A helical minibinder for a DJ-1/PfpI domain-containing protein

The site on this DJ-1/PfpI domain-containing protein from Anaerolineae mixes greasy side chains with exposed strand backbone and several glutamates. A binder has to cover the nonpolar surface without stranding polar groups that would otherwise bond to water. All structures and binding effects described here were computed, and none was measured.

The target sequence: MTKSNNYIFVLWGHNFEEHIATTFITQFREAGLLVKVVGVTPGQISGAHGLILAPDLMLSRAMPLAAQAICVVIPAAGCNLTSLKNDPRLLEFFRLARSNGAKFVVGGLNEADFKHLELLSLAPEDVFIYPASDELVEFARQVVRLMVVMS

The starting binder: QSKKELAVKIIKSLMKNLLKVKAEAGRDAALDPSKAKLAKFIKKIVTEQIQSMKKKVKEKYGVDL

Modelled complex:
Amino acid sequence: MTKSNNYIFVLWGHNFEEHIATTFITQFREAGLLVKVVGVTPGQISGAHGLILAPDLMLSRAMPLAAQAICVVIPAAGCNLTSLKNDPRLLEFFRLARSNGAKFVVGGLNEADFKHLELLSLAPEDVFIYPASDELVEFARQVVRLMVVMS
Amino acid sequence: QSKKELAVKIIKSLMKNLLKVKAEAGRDAALDPSKAKLAKFIKKIVTEQIQSMKKKVKEKYGVDL
């Protein structure tokens, strides 16, 4: 009945971008928001530059929380998602997050990637493109501020 | 009142940053033609996002951005 939690999900998988993931993780957590790092590939997950990050939850355990998502961060290029584009669990996770009105924060995904991940139905206001350069931290702070104000 | 003023300030700041993202995508594609499809998509999304933000701010707060 009463909504008890609003989650930020940061996806984490093989060859994902450490810099993008850790920036959003740290900025959201420093603001007191509930962040779950969700492992989307099995085993020990090494990013594009070799940093191993342990997720908070694997995808199967994150599924019951997906409908409480207010933001999903995908810190990956489309080529790093190739093996996951037909994963029915990931597609269902995204569907549940979309149904809750979650914002999707992406940077390396083109239109074909959105199609394969069934994200083309997102309203324009629900998609944020992160910068790849020295503006990343400020961008993350702006997204954090928006999430805090959106209550 | 102060919550509304804060929301408008945050949206203005985010729109400025989104314009930088659009410019960055253009520069990246100019330097690396293999990024042309990504840049086209980013420019489309950013443009649509900014238009949507302006519309919502006008509808909710009566402010023209």

The binder had 65 residues and met the target with two helices, so residues numbered above 100 always belong to the target. Each step mutated the running best, initially the starting design, and was compared with it.

The first step was S52→N, in helix 2, where serine lay against target E125 and hydrogen-bonded to it. The predicted effect was strongly negative. The model could not place the binder reliably, leaving no new contacts to read. Perhaps the larger amide could not reproduce the short hydroxyl's bond.

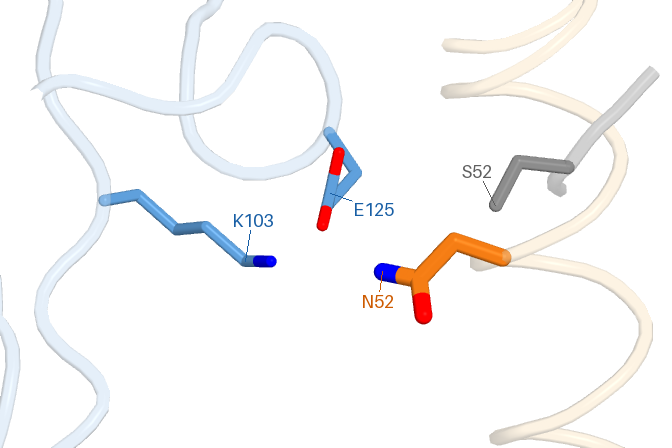
S52→N near target K103 and E125, with the old side chain gray, the new one orange and target residues blue. The close-ups each come from a single predicted structure, whose polar contacts are dashed; some don't hold up in repeat predictions, and the text doesn't count them.

Q49→E changed a helix 2 glutamine that touched target P124, E125 and F128 and bonded to the E125 backbone. Computed binding went down sharply, again without a trustworthy pose. Glutamate lacks the amide's hydrogen-bond donor and would bring negative charge close to E125, either of which could be responsible.

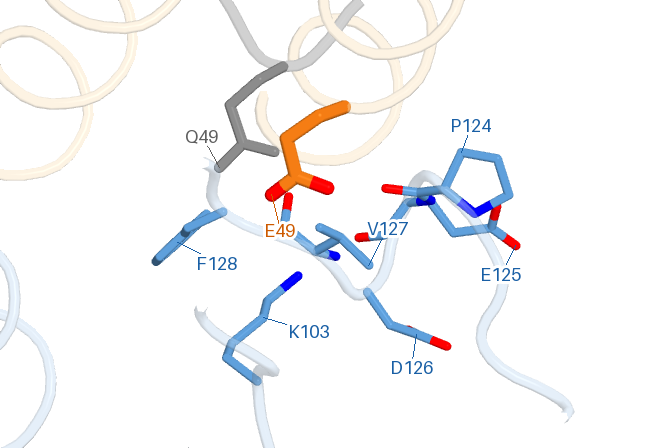
Q49→E with target P124, E125, V127 and F128.

Next came N17→S in helix 1, where asparagine rested on target F139. This was predicted to strengthen binding, and it became the running best. Serine only grazed F139, while Q49 and S52 lost some contact with E125. Withdrawing a polar amide from an aromatic surface may have helped, though the contacts alone did not explain the gain.

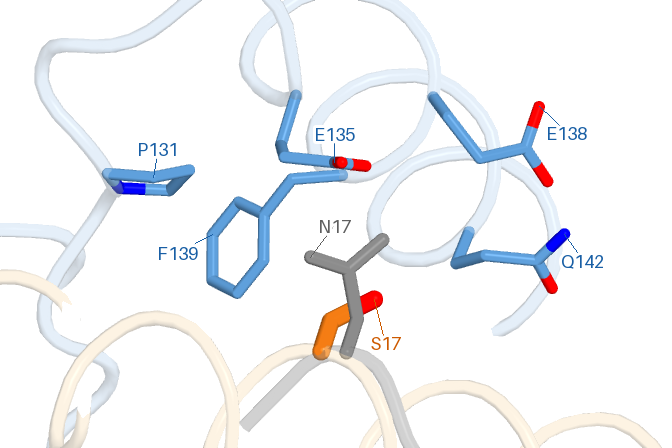
N17→S with target E135, F139 and Q142.

Q49→L replaced the glutamine, which by now touched P124 and F128 and bonded to the V127 backbone. The design was much less likely to bind, by the model. Leucine met P124, V127 and I129 but could form no side-chain hydrogen bond, and binder I45 lost I129. Its branched bulk may have displaced that neighbor.

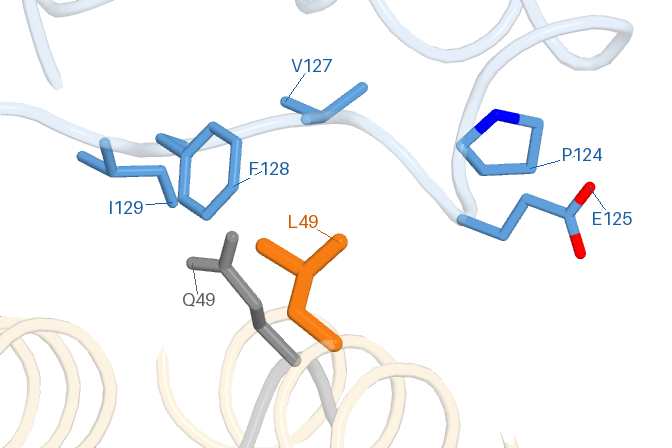
Q49→L with target P124, V127, F128 and I129.

Q49→A cut back the same glutamine, with its P124 and F128 contacts and its bond to V127. Computed binding went up greatly, and alanine was carried forward. It merely brushed P124, E125 and V127, but binder I45 gained F114, and K3 and A7 reached V149. A short side chain here probably let both helices settle more closely.

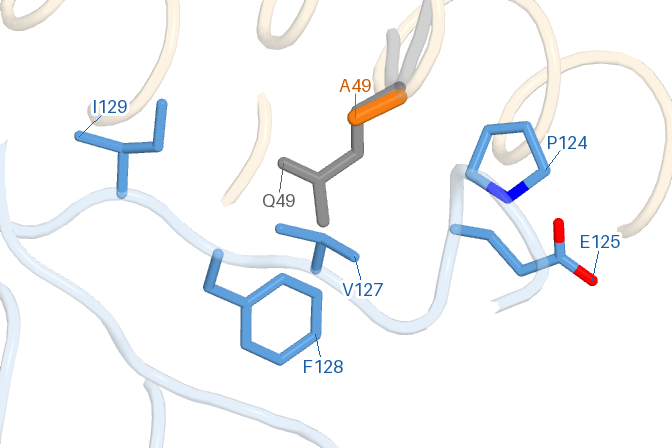
Q49→A with target P124, E125 and V127.

P33→G/A49→N paired a change at a helix 2 proline lacking lasting target contact with one at the lightly touching alanine. Predicted binding was essentially unchanged, so neither was kept. Glycine likewise made no lasting contact, while asparagine bonded to the P124 and V127 backbone and touched F128. Position 49 apparently had room for a short amide, although the paired change could have masked an effect.

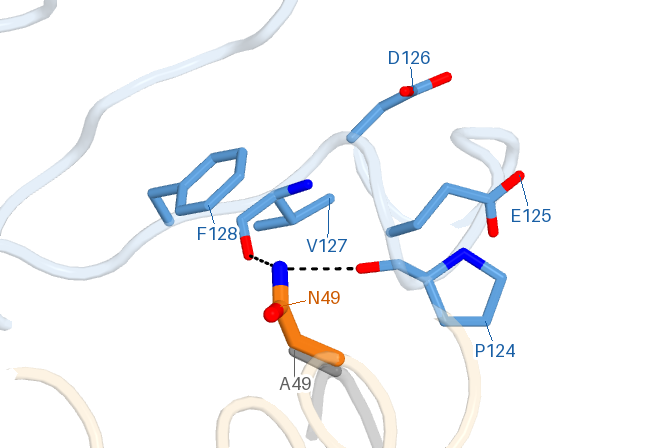
A49→N with target P124, V127 and F128.

K3→E reversed the charge of a lysine near the start of helix 1 that leaned on target V149. The predicted effect was neutral, and lysine stayed. Glutamate made no persistent contact, and A7 also left V149, suggesting that these peripheral contacts contributed little.

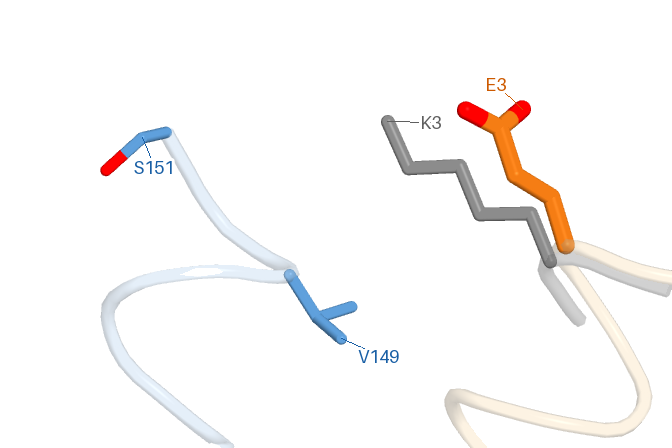
K3→E with target V149 and S151.

I10→M altered a helix 1 isoleucine lying against target R145, L146 and V149. Computed binding stayed about level, and isoleucine was retained. Methionine covered the same residues, although K3 and A7 lost V149 and I42 lost I129. Either nonpolar shape seemed adequate here.

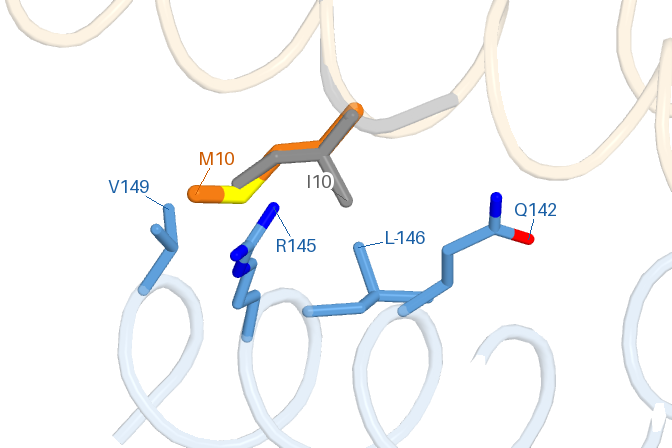
I10→M with target R145, L146 and V149.

F41→L/I42→L changed neighbors in helix 2: phenylalanine touched target N110, E111 and F114, and isoleucine touched G108 and I129. Together they were expected to hurt badly. L41 traded N110 for L120, L42 traded G108 for F114, and binder E24 lost a bond to the S133 backbone. Both leucines had shifted away from the target loop, suggesting that shape mattered, but this step could not apportion the blame.

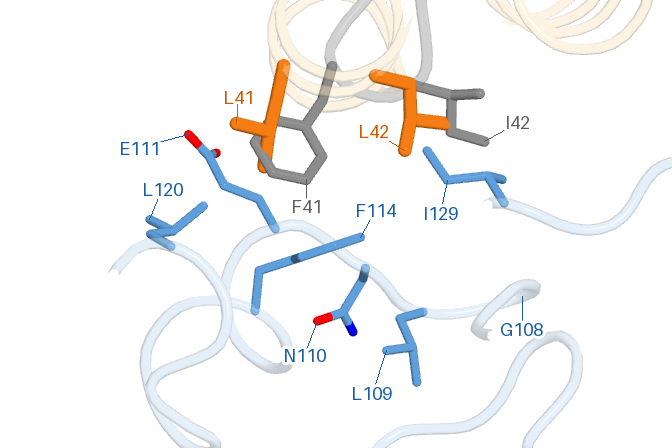
F41→L/I42→L with target G108, N110, F114, L120 and I129.

F41→Y/I45→G added a hydroxyl to that phenylalanine and removed a side chain resting on F114 and I129. The pair was predicted to weaken binding greatly. Tyrosine kept only F114, glycine scarcely reached P124, and E24 lost its hold on P131 and A132. Glycine could leave a cavity and loosen the helix, though the hydroxyl might also have contributed.

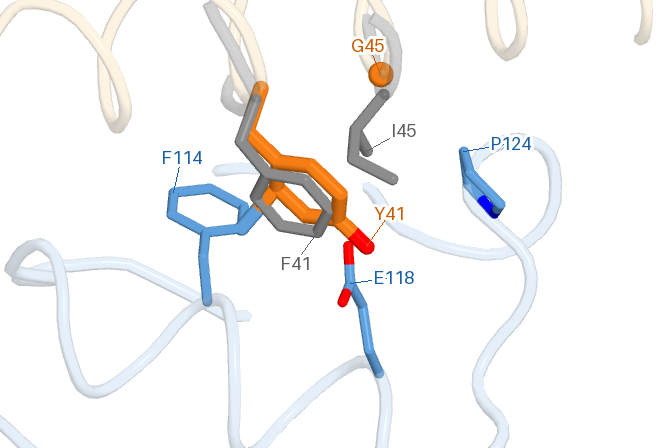
F41→Y/I45→G with target F114, E118 and P124, the old binder overlaid on the new pose.

V21→I enlarged a helix 1 valine that sat against target I129 and P131. Computed binding fell steeply. Isoleucine kept both partners, but nearby E24 lost its contact with P131 and its bonds to the A132 and S133 backbone. The extra carbon plausibly pushed the helix off this loop.

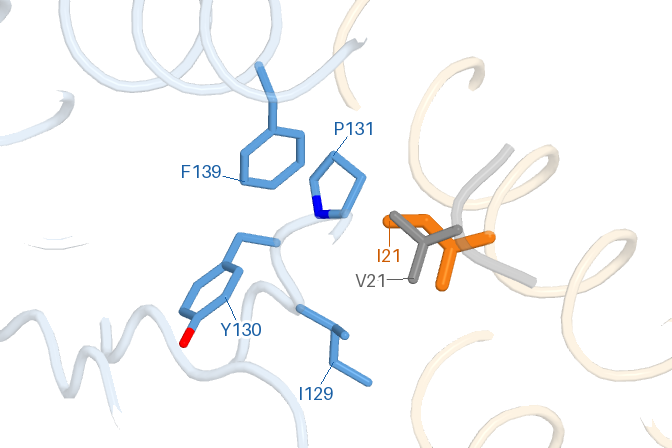
V21→I with target I129, P131 and F139.

L14→Q put an amide in place of a helix 1 leucine touching target F128 and F139. The predicted effect was large and negative. Glutamine touched F128 and L146 but not F139, and binder K20 lost its salt bridge to E135. Burying a polar group among greasy residues probably cost more in lost hydration than it returned.

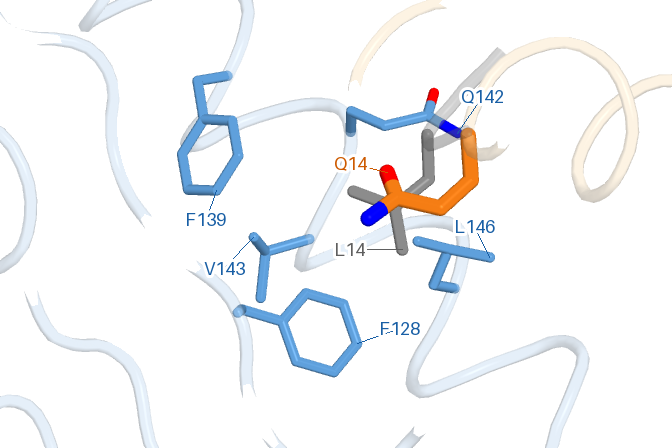
L14→Q with target F128, F139 and L146.

I42→W replaced the isoleucine beside G108 and I129 with the largest side chain. By the model, binding became far less likely. Tryptophan reached L109, F114 and I129, while across the interface L18 lost F139 and E24 lost P131. The ring may have acted as a wedge, disturbing the other helix.

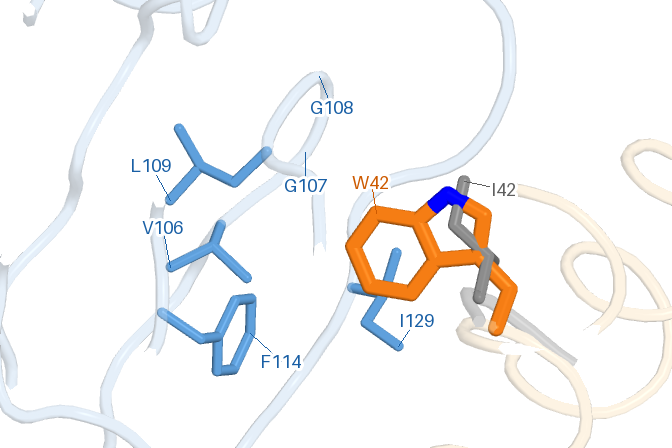
I42→W with target G108, L109, F114 and I129.

L14→Y/I45→Y put aromatic rings on both helices, where leucine had met F128 and F139 and isoleucine had met F114 and I129. This was expected to hurt considerably. Y14 added L146 and a bond to the I129 backbone, and Y45 added P124 and V127, but L6 lost V149 and S17 lost F139. The rings may have propped the binder away, though neither was tested alone.

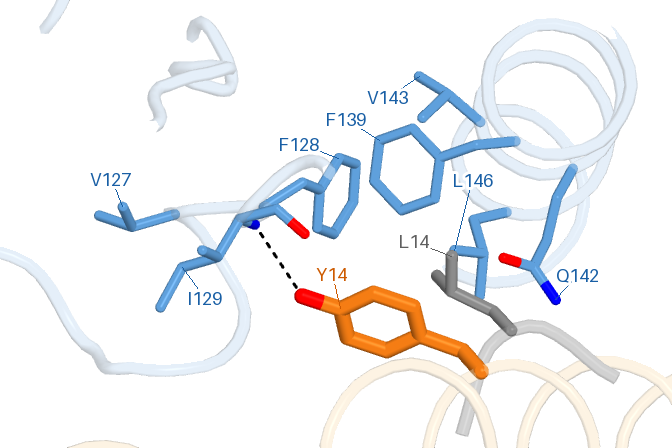
L14→Y with target F128, I129, F139 and L146.

L38→K/A49→Q changed a helix 2 leucine touching target N110 and restored glutamine where alanine had skimmed P124, E125 and V127. Computed binding went down. Lysine bonded to the G108 backbone and touched L109 and N110; glutamine regained its V127 bond, while I45 lost F114. This mirrored the earlier alanine result, making glutamine the likelier cause and leaving lysine's effect unresolved.

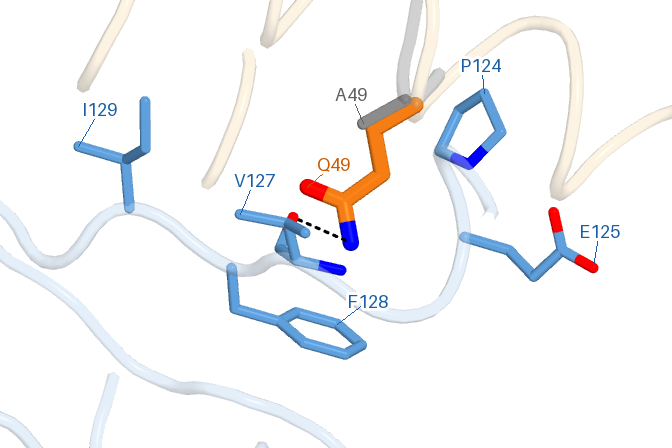
A49→Q with target P124, V127 and F128.

F41→L was then made alone, removing the ring that met N110, E111 and F114. It was predicted to weaken binding. Leucine again exchanged N110 for L120, so the broad ring probably fitted this surface better. The loss was smaller than with F41→L/I42→L, implying that I42→L had added its own cost in that pair.

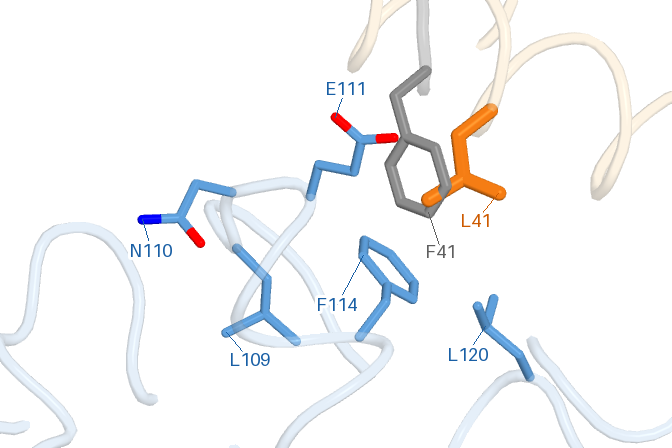
F41→L with target N110, E111, F114 and L120.

M53→L swapped a helix 2 methionine lying against target E125. It was expected neither to help nor to hurt, and methionine stayed. Leucine made the same contact, suggesting little preference between these shapes.

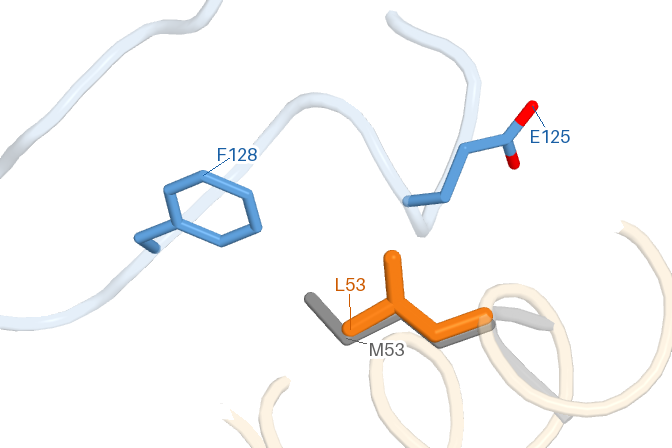
M53→L with target E125 and F128.

S13→G/L14→M changed a helix 1 serine that only skimmed target Q142, along with the leucine on F128 and F139. The predicted effect was positive, and both were kept. Glycine still skimmed Q142, methionine extended to Q142, V143 and L146 while keeping both phenylalanines, and the I10 backbone bonded to Q142. A flexible nonpolar chain may have filled the patch better, or glycine may have allowed a closer approach; their contributions were not separated.

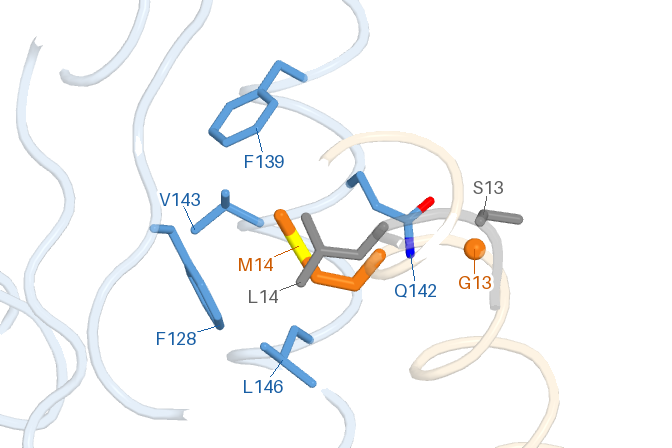
S13→G/L14→M with target F128, F139, Q142, V143 and L146.

That design, carrying S13→G/L14→M/N17→S/Q49→A, was the best overall. It had a confidently modelled interface and was predicted to bind far better than the start.

Its sequence: QSKKELAVKIIKGMMKSLLKVKAEAGRDAALDPSKAKLAKFIKKIVTEAIQSMKKKVKEKYGVDL

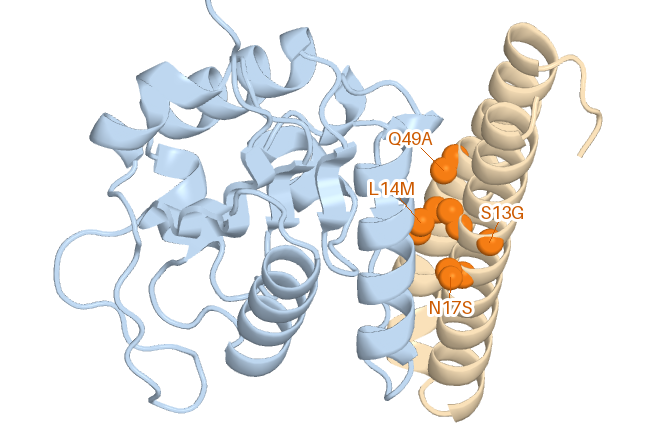
The final complex, with the target pale blue, the binder pale orange and side chains that differ from the start as orange spheres.

The predictions favor a closely fitted nonpolar core. On helix 1, that means isoleucine or methionine at 10 against target L146 and V149, methionine at 14 (paired with glycine at 13) against F128 and F139, L18 on those same rings, and valine at 21 by I129 and P131. On helix 2, they favor phenylalanine at 41 and isoleucines at 42 and 45, covering target F114 and I129. Short side chains suit positions 17 and 49.

Around that core, the favored design keeps binder E24 bonded to the target's A132 and S133, K20 paired with E135, and S52 and K56 engaging E125, though of these only S52 was varied. Positions 3 and 53 appear more forgiving. The predictions argue against extra bulk at 21 or 42, glutamine at 14, leucine at 41, asparagine at 52, and glutamate, leucine or glutamine at 49. Added contacts were a poor guide by themselves, since a side chain that gained partners often cost the binder others elsewhere.